The target is a DUF1579 domain-containing protein from Bryopsida, possibly a single domain of it: MGCNCSKTPPPEEFRKAVGTWRGTNSEGATVTFVLFSEGSFYYARESGSTKVSYQGPINKWSGGNFDSKPCCFCSWHFELDKPVDGPDGLTMEVNGVRLNYAGIPSVIA

The starting design is an 86-residue minibinder: GIEVTFRAEGDFLVIEFRFENGARRVIYVKIKAGTEAEMREKARRVYRFLTDEEKKNLRKIARYVKENGQVKNPYIVAFIDAFLRQ

Folding the sequences together gives this model.
């Protein structure tokens, strides 16, 4: 029994969350979040001379919150609120950072 | 287990952790963003950021690279030395 890469698509109420989202956190770092319709994600934080990125399958959803478990002892947790329509386009909060919708994801290879 | 790669790409030191399920965590550290002392401080911050398993695997690669003289860039050497002293 090996480890399998289970992907769980977003729940119906989060269909508008599929796509690319970008913003700046309170410390001035650029945050990029990408949600893919098949149940995978990309998240990156870039500040000055350092960037950290994460990507992988989404294993479990609980409402707008999801977990990605890259290994038995590891879990990456993300909390999304529902996207909100506004005069400047869609916004969504990811782990407490308000992001603006930036389009359908390009291939990230 | 976790596969770790440690390489220079352009102006960045790139540390990539690849997990068994295909997930990845990647840290990019700009090499020429300051002084060797700043690189040492970046190494200390990276150390604190990593999980115990990530620390263990990066330490193995860093020791190997240092012991075999595979890196000559003084900023990367400063990073490796500071990381290993943690």

The site centers on an exposed strand of the target. Strand 3 of the binder lies alongside it, with binder R24, V26, Y28 and K30 making backbone hydrogen bonds to target Q55, S53, K51 and S49, respectively. At one end of this pairing, binder F19, N21 and A23 gather around target P70, with W76 close by. Toward the other, binder F49 in helix 1 rests on target V52.

Nothing here is measured: every structure is computed, and every effect on binding is a judgment drawn from how a model rates the interface. Each design is made from, and compared with, the best one so far, called the reference.

## Design 1: F12→L

Provided F12→L is present, the binder's hold on the target is predicted to loosen greatly. F12, in binder strand 2, only grazes target S49, and the smaller leucine makes no lasting contact. So faint a contact hardly explains so large a loss. The aromatic ring may also support this edge of the binder. The starting design remains the reference.

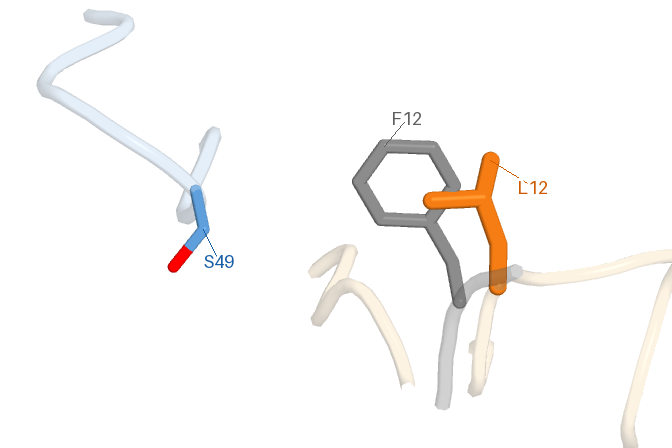
Close-up of F12→L near target S49, with the old side chain in gray, the new one in orange and target residues in blue. Only one of the repeated predictions is pictured each time, with dashes for its possible hydrogen bonds; the text counts only contacts that most of the models share.

## Design 2: N21→F and Y28→T

Together, N21→F and Y28→T are expected to lower affinity. In the reference, binder loop residue N21 lies against target C5, P57 and P70 and hydrogen-bonds to the K69 backbone. Phenylalanine has no polar group for that bond and touches target C3 instead. The binder also docks differently, with its T28 pairing with target S53 where Y28 paired with K51. Either replacement could be responsible, and neither is kept.

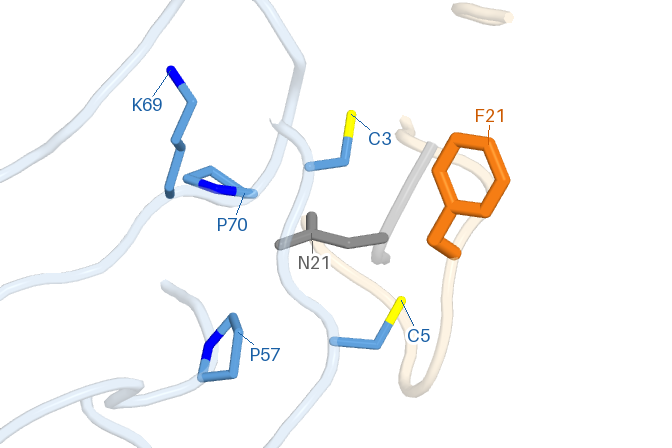
Close-up of N21→F with target C3, C5, P57, K69 and P70.

## Design 3: A23→L and A33→F

The predicted affinity of the variant carrying A23→L and A33→F is roughly maintained. Binder A23 sits against target P70 and W76, while A33, in a loop, just brushes target S49. Neither larger side chain finds a steady partner, and the binder adopts another pose. A similar outcome therefore does not show that these residues fit the original arrangement. The reference is unchanged.

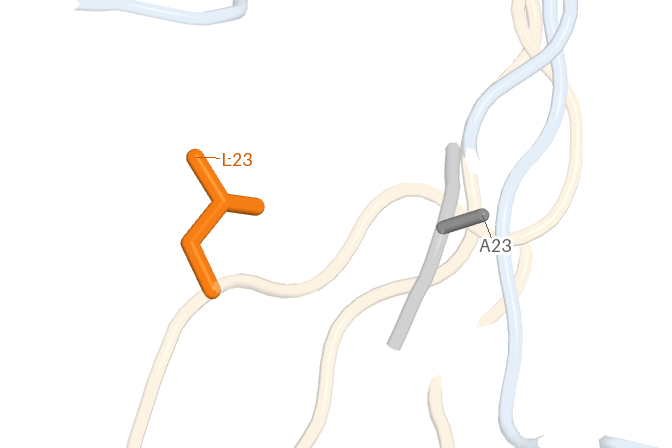
Close-up of A23→L, with the old binder laid onto the new pose and no target residue near enough to be drawn.

## Design 4: F19→M and A23→I

With F19→M and A23→I, the modelled interface is likely much worse than that of the reference. Both original binder residues pack against target P70 and W76. One replacement exchanges a flat ring for a flexible chain, and the other adds branched bulk beside it. That could spoil a shared packing surface, but the model cannot place this binder with confidence, so the cause stays open. Both are dropped.

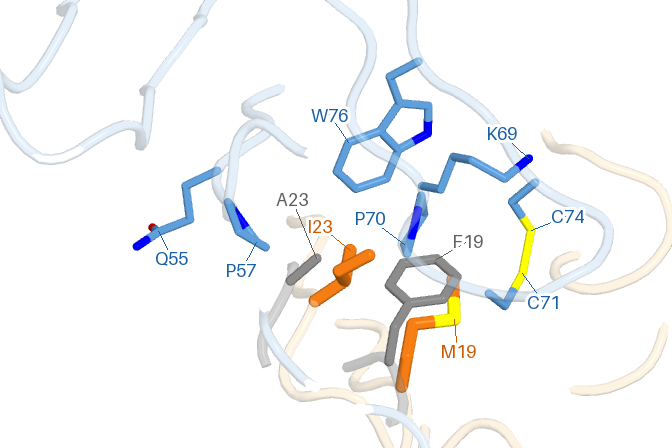
Close-up of A23→I and F19→M, with the variant laid onto the earlier design's pose, showing target Q55, P57, K69, P70, C71, C74 and W76.

## Design 5: F12→W and R25→K

The pair F12→W and R25→K is predicted to make the binder bind far better. The larger ring of binder W12 reaches both target S49 and T50. Binder K25 retains the arginine's hydrogen bond to target Y54 and its packing on Y54 and W76, but leaves V52.

Elsewhere, binder F49 gains packing on target R45 and E46 and a backbone hydrogen bond to that R45. Binder I27 loses target V52, and binder K42 loses its bond to target S49. Helix 1 appears to seat better, though the credit cannot be divided between the replacements. This design becomes the reference.

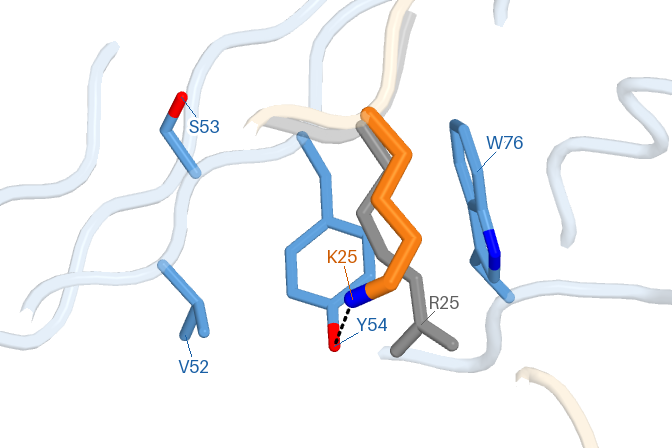
Close-up of R25→K with target V52, S53, Y54 and W76.

## Design 6: Y64→K

Y64→K is computed to be about neutral for binding. Y64, in binder helix 2, leans on target F73, and lysine gives up this aromatic contact. Binder I27 regains target V52, while a few other contacts lapse, including the bond from binder K25 to target Y54. The tyrosine's packing seems dispensable, but lysine brings no advantage and is not adopted.

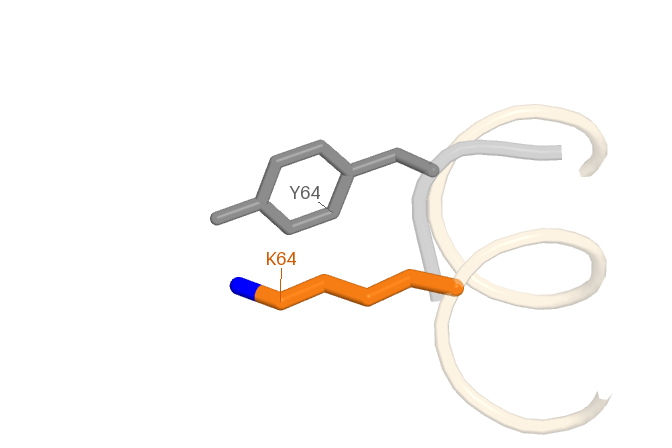
Close-up of Y64→K, with the old binder laid onto the new pose and no target residue within drawing range.

## Design 7: R24→E and E54→M

Provided R24→E and E54→M are both present, the modelled hold on the target loosens sharply. Binder position 24 keeps its backbone bond to target Q55 but no longer packs against it. Binder E54, in helix 2, forms a salt bridge with target R45 and both hydrogen-bonds to and packs on target Y54. Uncharged methionine does none of this, and binder F49 also loses target R45 and E46. The missing carboxylate is a plausible cause, although this pair does not isolate it. The reference stands.

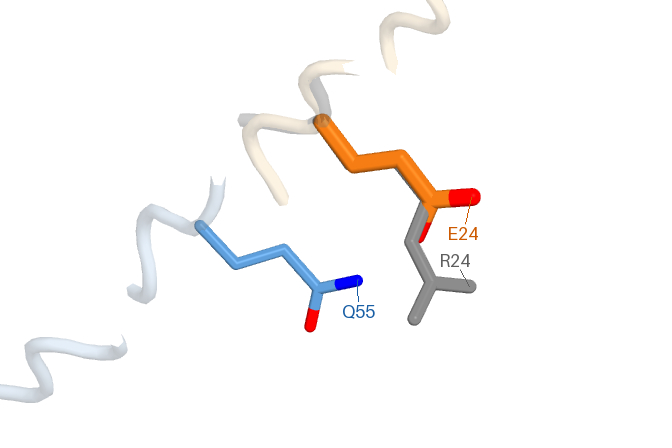
Close-up of R24→E with target Q55.

## Design 8: E54→N

E54→N in the binder is expected to lower affinity greatly. Asparagine is polar, but shorter than glutamate and uncharged, and it holds neither target R45 nor target Y54. Binder F49 also comes away from target K51. This single replacement isolates the position and suggests that polarity is not enough: the site seems to need glutamate's charge, its reach, or both. E54 stays.

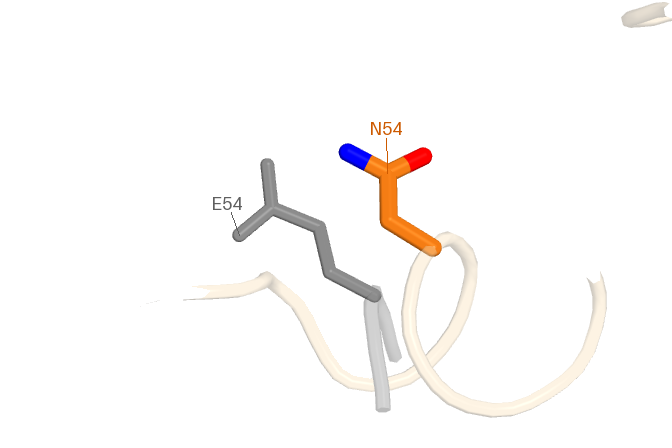
Close-up of E54→N, with the old binder laid onto the new pose and no target residue close enough to appear.

## Design 9: Y28→R and R45→F

Predicted affinity decreases for the variant with Y28→R and R45→F. Binder R28 retains the backbone bond to target K51 but loses the tyrosine's packing, and it puts a positive charge near that lysine. In helix 1, the binder's own R45 scarcely reaches target S49 and T50, whereas phenylalanine packs on T50.

The pose shifts, however. Despite some new contacts, binder W12 loses target T50, and the hydrogen bonds from binder K25 and F49 disappear. Charge repulsion or competition for T50 could contribute. Neither replacement is carried forward.

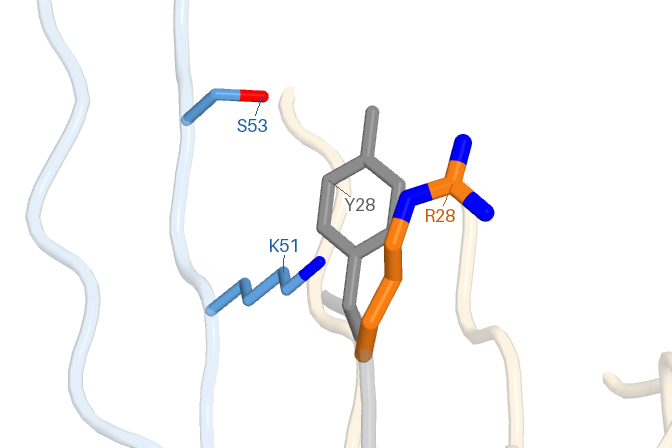
Close-up of Y28→R with target K51 and S53.

## Design 10: A23→H

With A23→H, the computed interface is likely worse than that of the reference. Binder H23 keeps target P70, reaches G56, P57 and K69, and hydrogen-bonds to S68, but it gives up W76. Its neighbors rearrange too. Binder F19 loses target W76, and binder N21 loses P57 and exchanges a bond to the target N4 backbone for one to P70. The ring probably crowds this corner, so its added contacts come at its neighbors' expense. Alanine is retained.

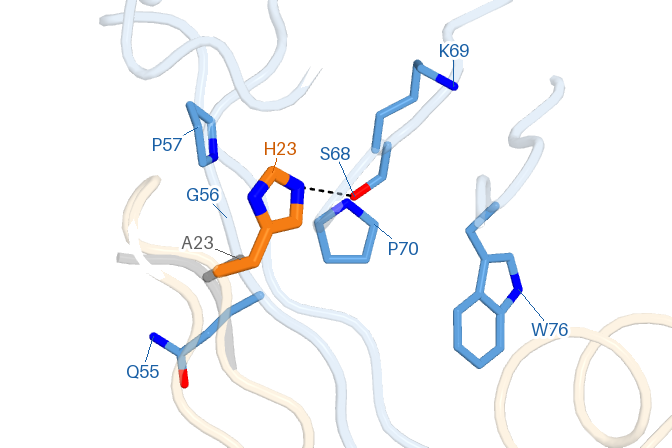
Close-up of A23→H with target Q55, G56, P57, S68, K69, P70 and W76.

## Design 11: E53→R

E53→R is predicted to make the binder bind better. Binder E53, in helix 2, only skims target S75 and H77, whereas arginine packs against H77. Its long chain and flat guanidinium group are well suited to lying on a histidine ring, which may explain the gain. With no other replacement involved, the credit belongs to this position, and the design becomes the reference.

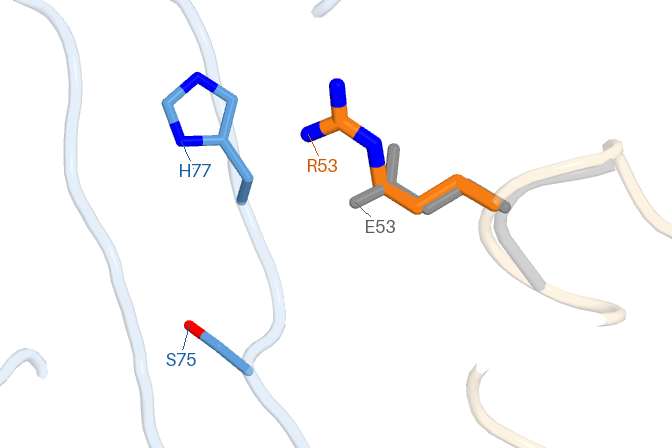
Close-up of E53→R with target S75 and H77.

## Design 12: F49→L and E54→N

Combining F49→L with E54→N is strongly unfavorable for predicted binding. Binder F49 spreads across target R45, E46, T50, K51 and V52, while leucine holds none of them steadily. Binder N54 again lacks the interactions with target R45 and Y54, and binder L50 loses target V52. Since E54→N alone was already very costly in the model, the leucine's share cannot be judged. Both are discarded.

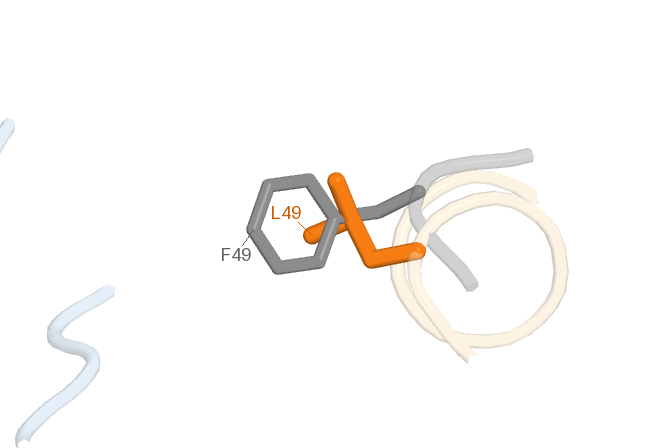
Close-up of F49→L, with the old binder laid onto the new pose and no target residue near enough to show.

## Design 13: A23→S

Provided A23→S is present, the binder's predicted grip stays about the same. Serine packs on target P70 and W76 just as alanine does, and its hydroxyl finds no hydrogen-bond partner on the target. Set beside the histidine result, this suggests that size matters more here than a little polarity. The reference keeps A23.

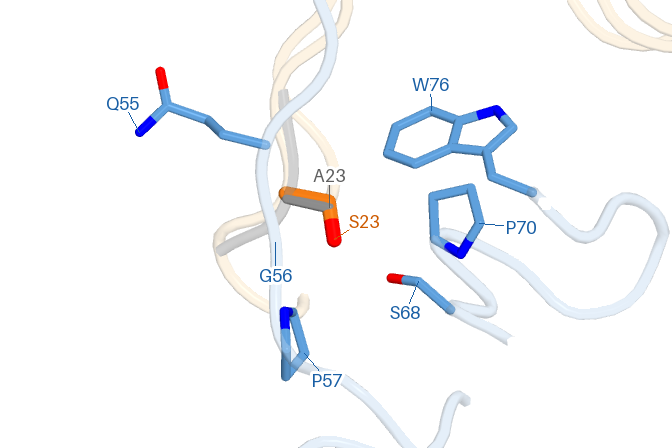
Close-up of A23→S with target Q55, G56, P57, S68, P70 and W76.

## Design 14: K25→Q and I61→L

K25→Q and I61→L together are expected to raise affinity. Binder Q25 still packs on target Y54 and W76, though without lysine's charge or its hydrogen bond to Y54. In helix 2, binder position 61 moves its contact from target C74 to F73, and binder I2 joins it on that ring. Better hydrophobic cover of F73 may help, as may a neutral residue beside the target's aromatics, but the two effects are not separated. Both replacements enter the reference.

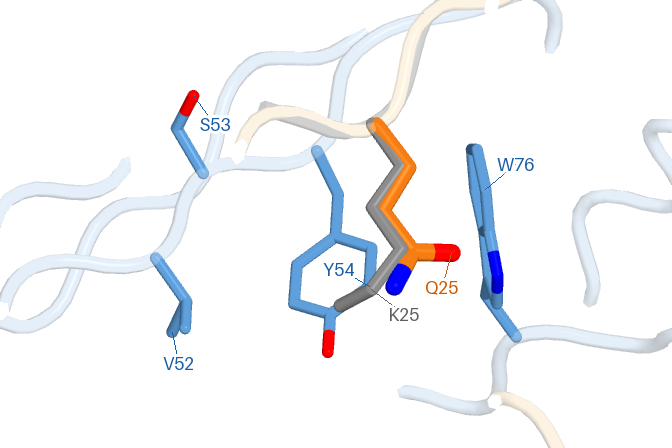
Close-up of K25→Q with target V52, S53, Y54 and W76.

## Design 15: Y28→L and R45→H

The variant with Y28→L and R45→H roughly maintains its computed affinity. Binder L28 preserves the backbone bond to target K51 without packing on it, so that packing appears not to be essential. Binder H45 hydrogen-bonds to target S49 and T50, and binder N57 and L61 pick up target C74. Meanwhile, binder W12 loses target T50 and binder F49 loses K51. Gains and losses may cancel, and the reference is unchanged.

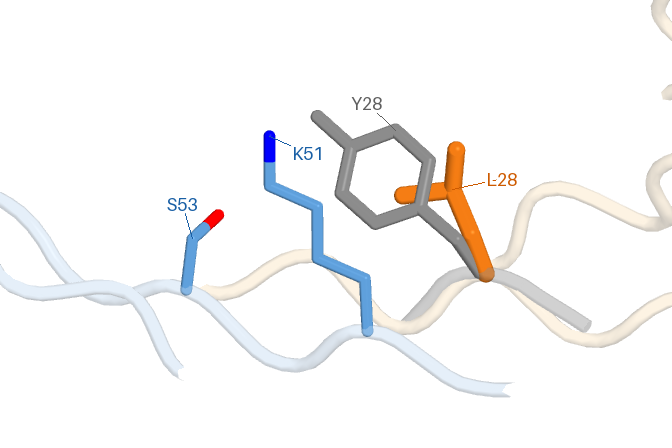
Close-up of Y28→L with target K51 and S53.

## Design 16: E54→L and Y64→P

With E54→L and Y64→P, the predicted interface is likely far poorer than that of the reference. Leucine cannot supply binder E54's salt bridge to target R45 or its hydrogen bond to target Y54. Proline tends to disrupt a helix, and binder P64 lies against target Y54 and W76 instead of F73. The pose shifts, and binder I2, F19 and F49 each lose a contact. The result fits the other replacements of E54, though proline may add its own cost. Neither is kept.

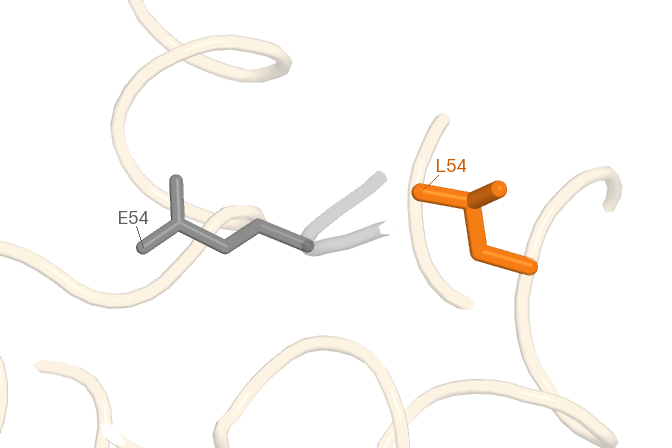
Close-up of E54→L, with the old binder laid onto the new pose and no target residue close enough to be drawn.

## Design 17: A23→S

A23→S, now made in the reference carrying Q25 and L61, is predicted to make the binder bind no differently. Serine again preserves the packing on target P70 and W76. Binder N57 gains a contact with target C74, without evident benefit. The tolerance for serine thus holds in both backgrounds, and alanine stays.

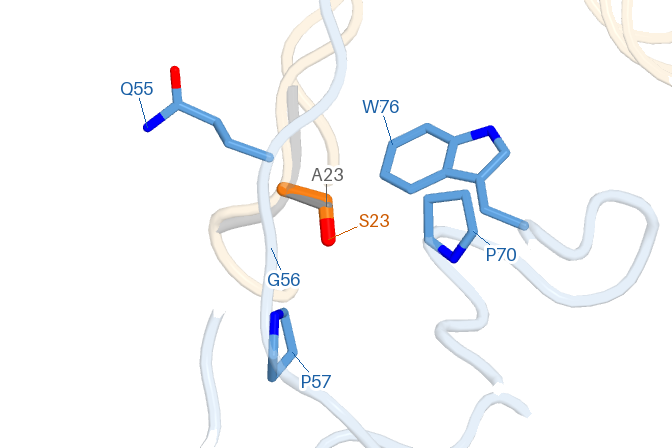
Close-up of A23→S with target Q55, G56, P57, P70 and W76.

## Design 18: V26→S and R45→L

V26→S with R45→L is roughly neutral for modelled binding. Binder position 26 pairs with target S53 through its backbone, which serine can do as well as valine. Binder L45 only grazes target T50, much as the arginine did. Neither side chain appears to carry much of the interface, and the reference stands.

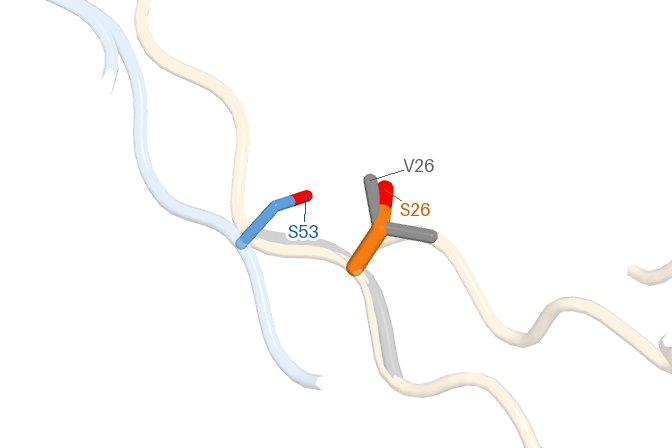
Close-up of V26→S with target S53.

## What the target wants

The best design overall is design 14, which differs from the start by F12→W, R25→Q, E53→R and I61→L. It is predicted to bind far better than the starting design, and its interface is modelled with confidence.

Its sequence is: GIEVTFRAEGDWLVIEFRFENGARQVIYVKIKAGTEAEMREKARRVYRFLTDREKKNLRKLARYVKENGQVKNPYIVAFIDAFLRQ

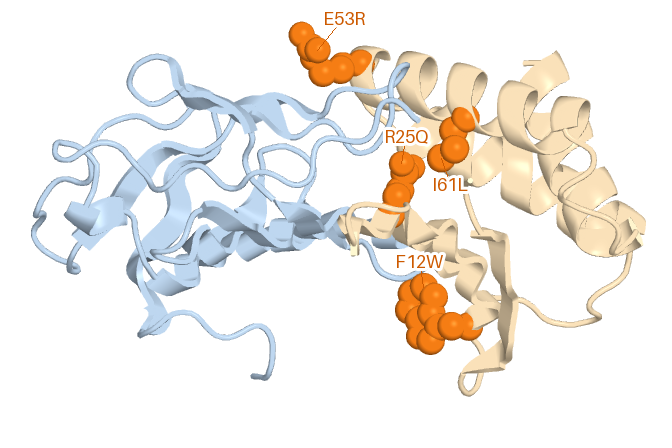
The whole final complex, with the target in pale blue, the binder in pale orange and the side chains that differ from the start as orange spheres.

The predictions favor a binder that pairs with the target's exposed strand through the backbones of positions 24, 26, 28 and 30, and anchors side chains around that pairing. The clearest requirement is glutamate at binder position 54, facing target R45 and Y54. Every design lacking it fares far worse. Binder position 12 favors a large aromatic near target S49 and T50, and position 53 favors arginine against target H77.

Around target P70 and W76, the predictions favor a small residue, alanine or serine, at binder position 23. F19 and N21 beside it are worth keeping, as is F49 with its broad contact, though each was replaced only alongside another residue. Binder Q25 on target Y54 and W76 and binder L61 on target F73 are favored as a pair. Binder positions 26, 45 and 64 tolerate some change.

The predictions argue against an uncharged residue at binder position 54, leucine at 12, and bulk at 23, where larger residues accompany a poorer or different fit. They also caution against adding contacts that displace those the neighboring residues already make.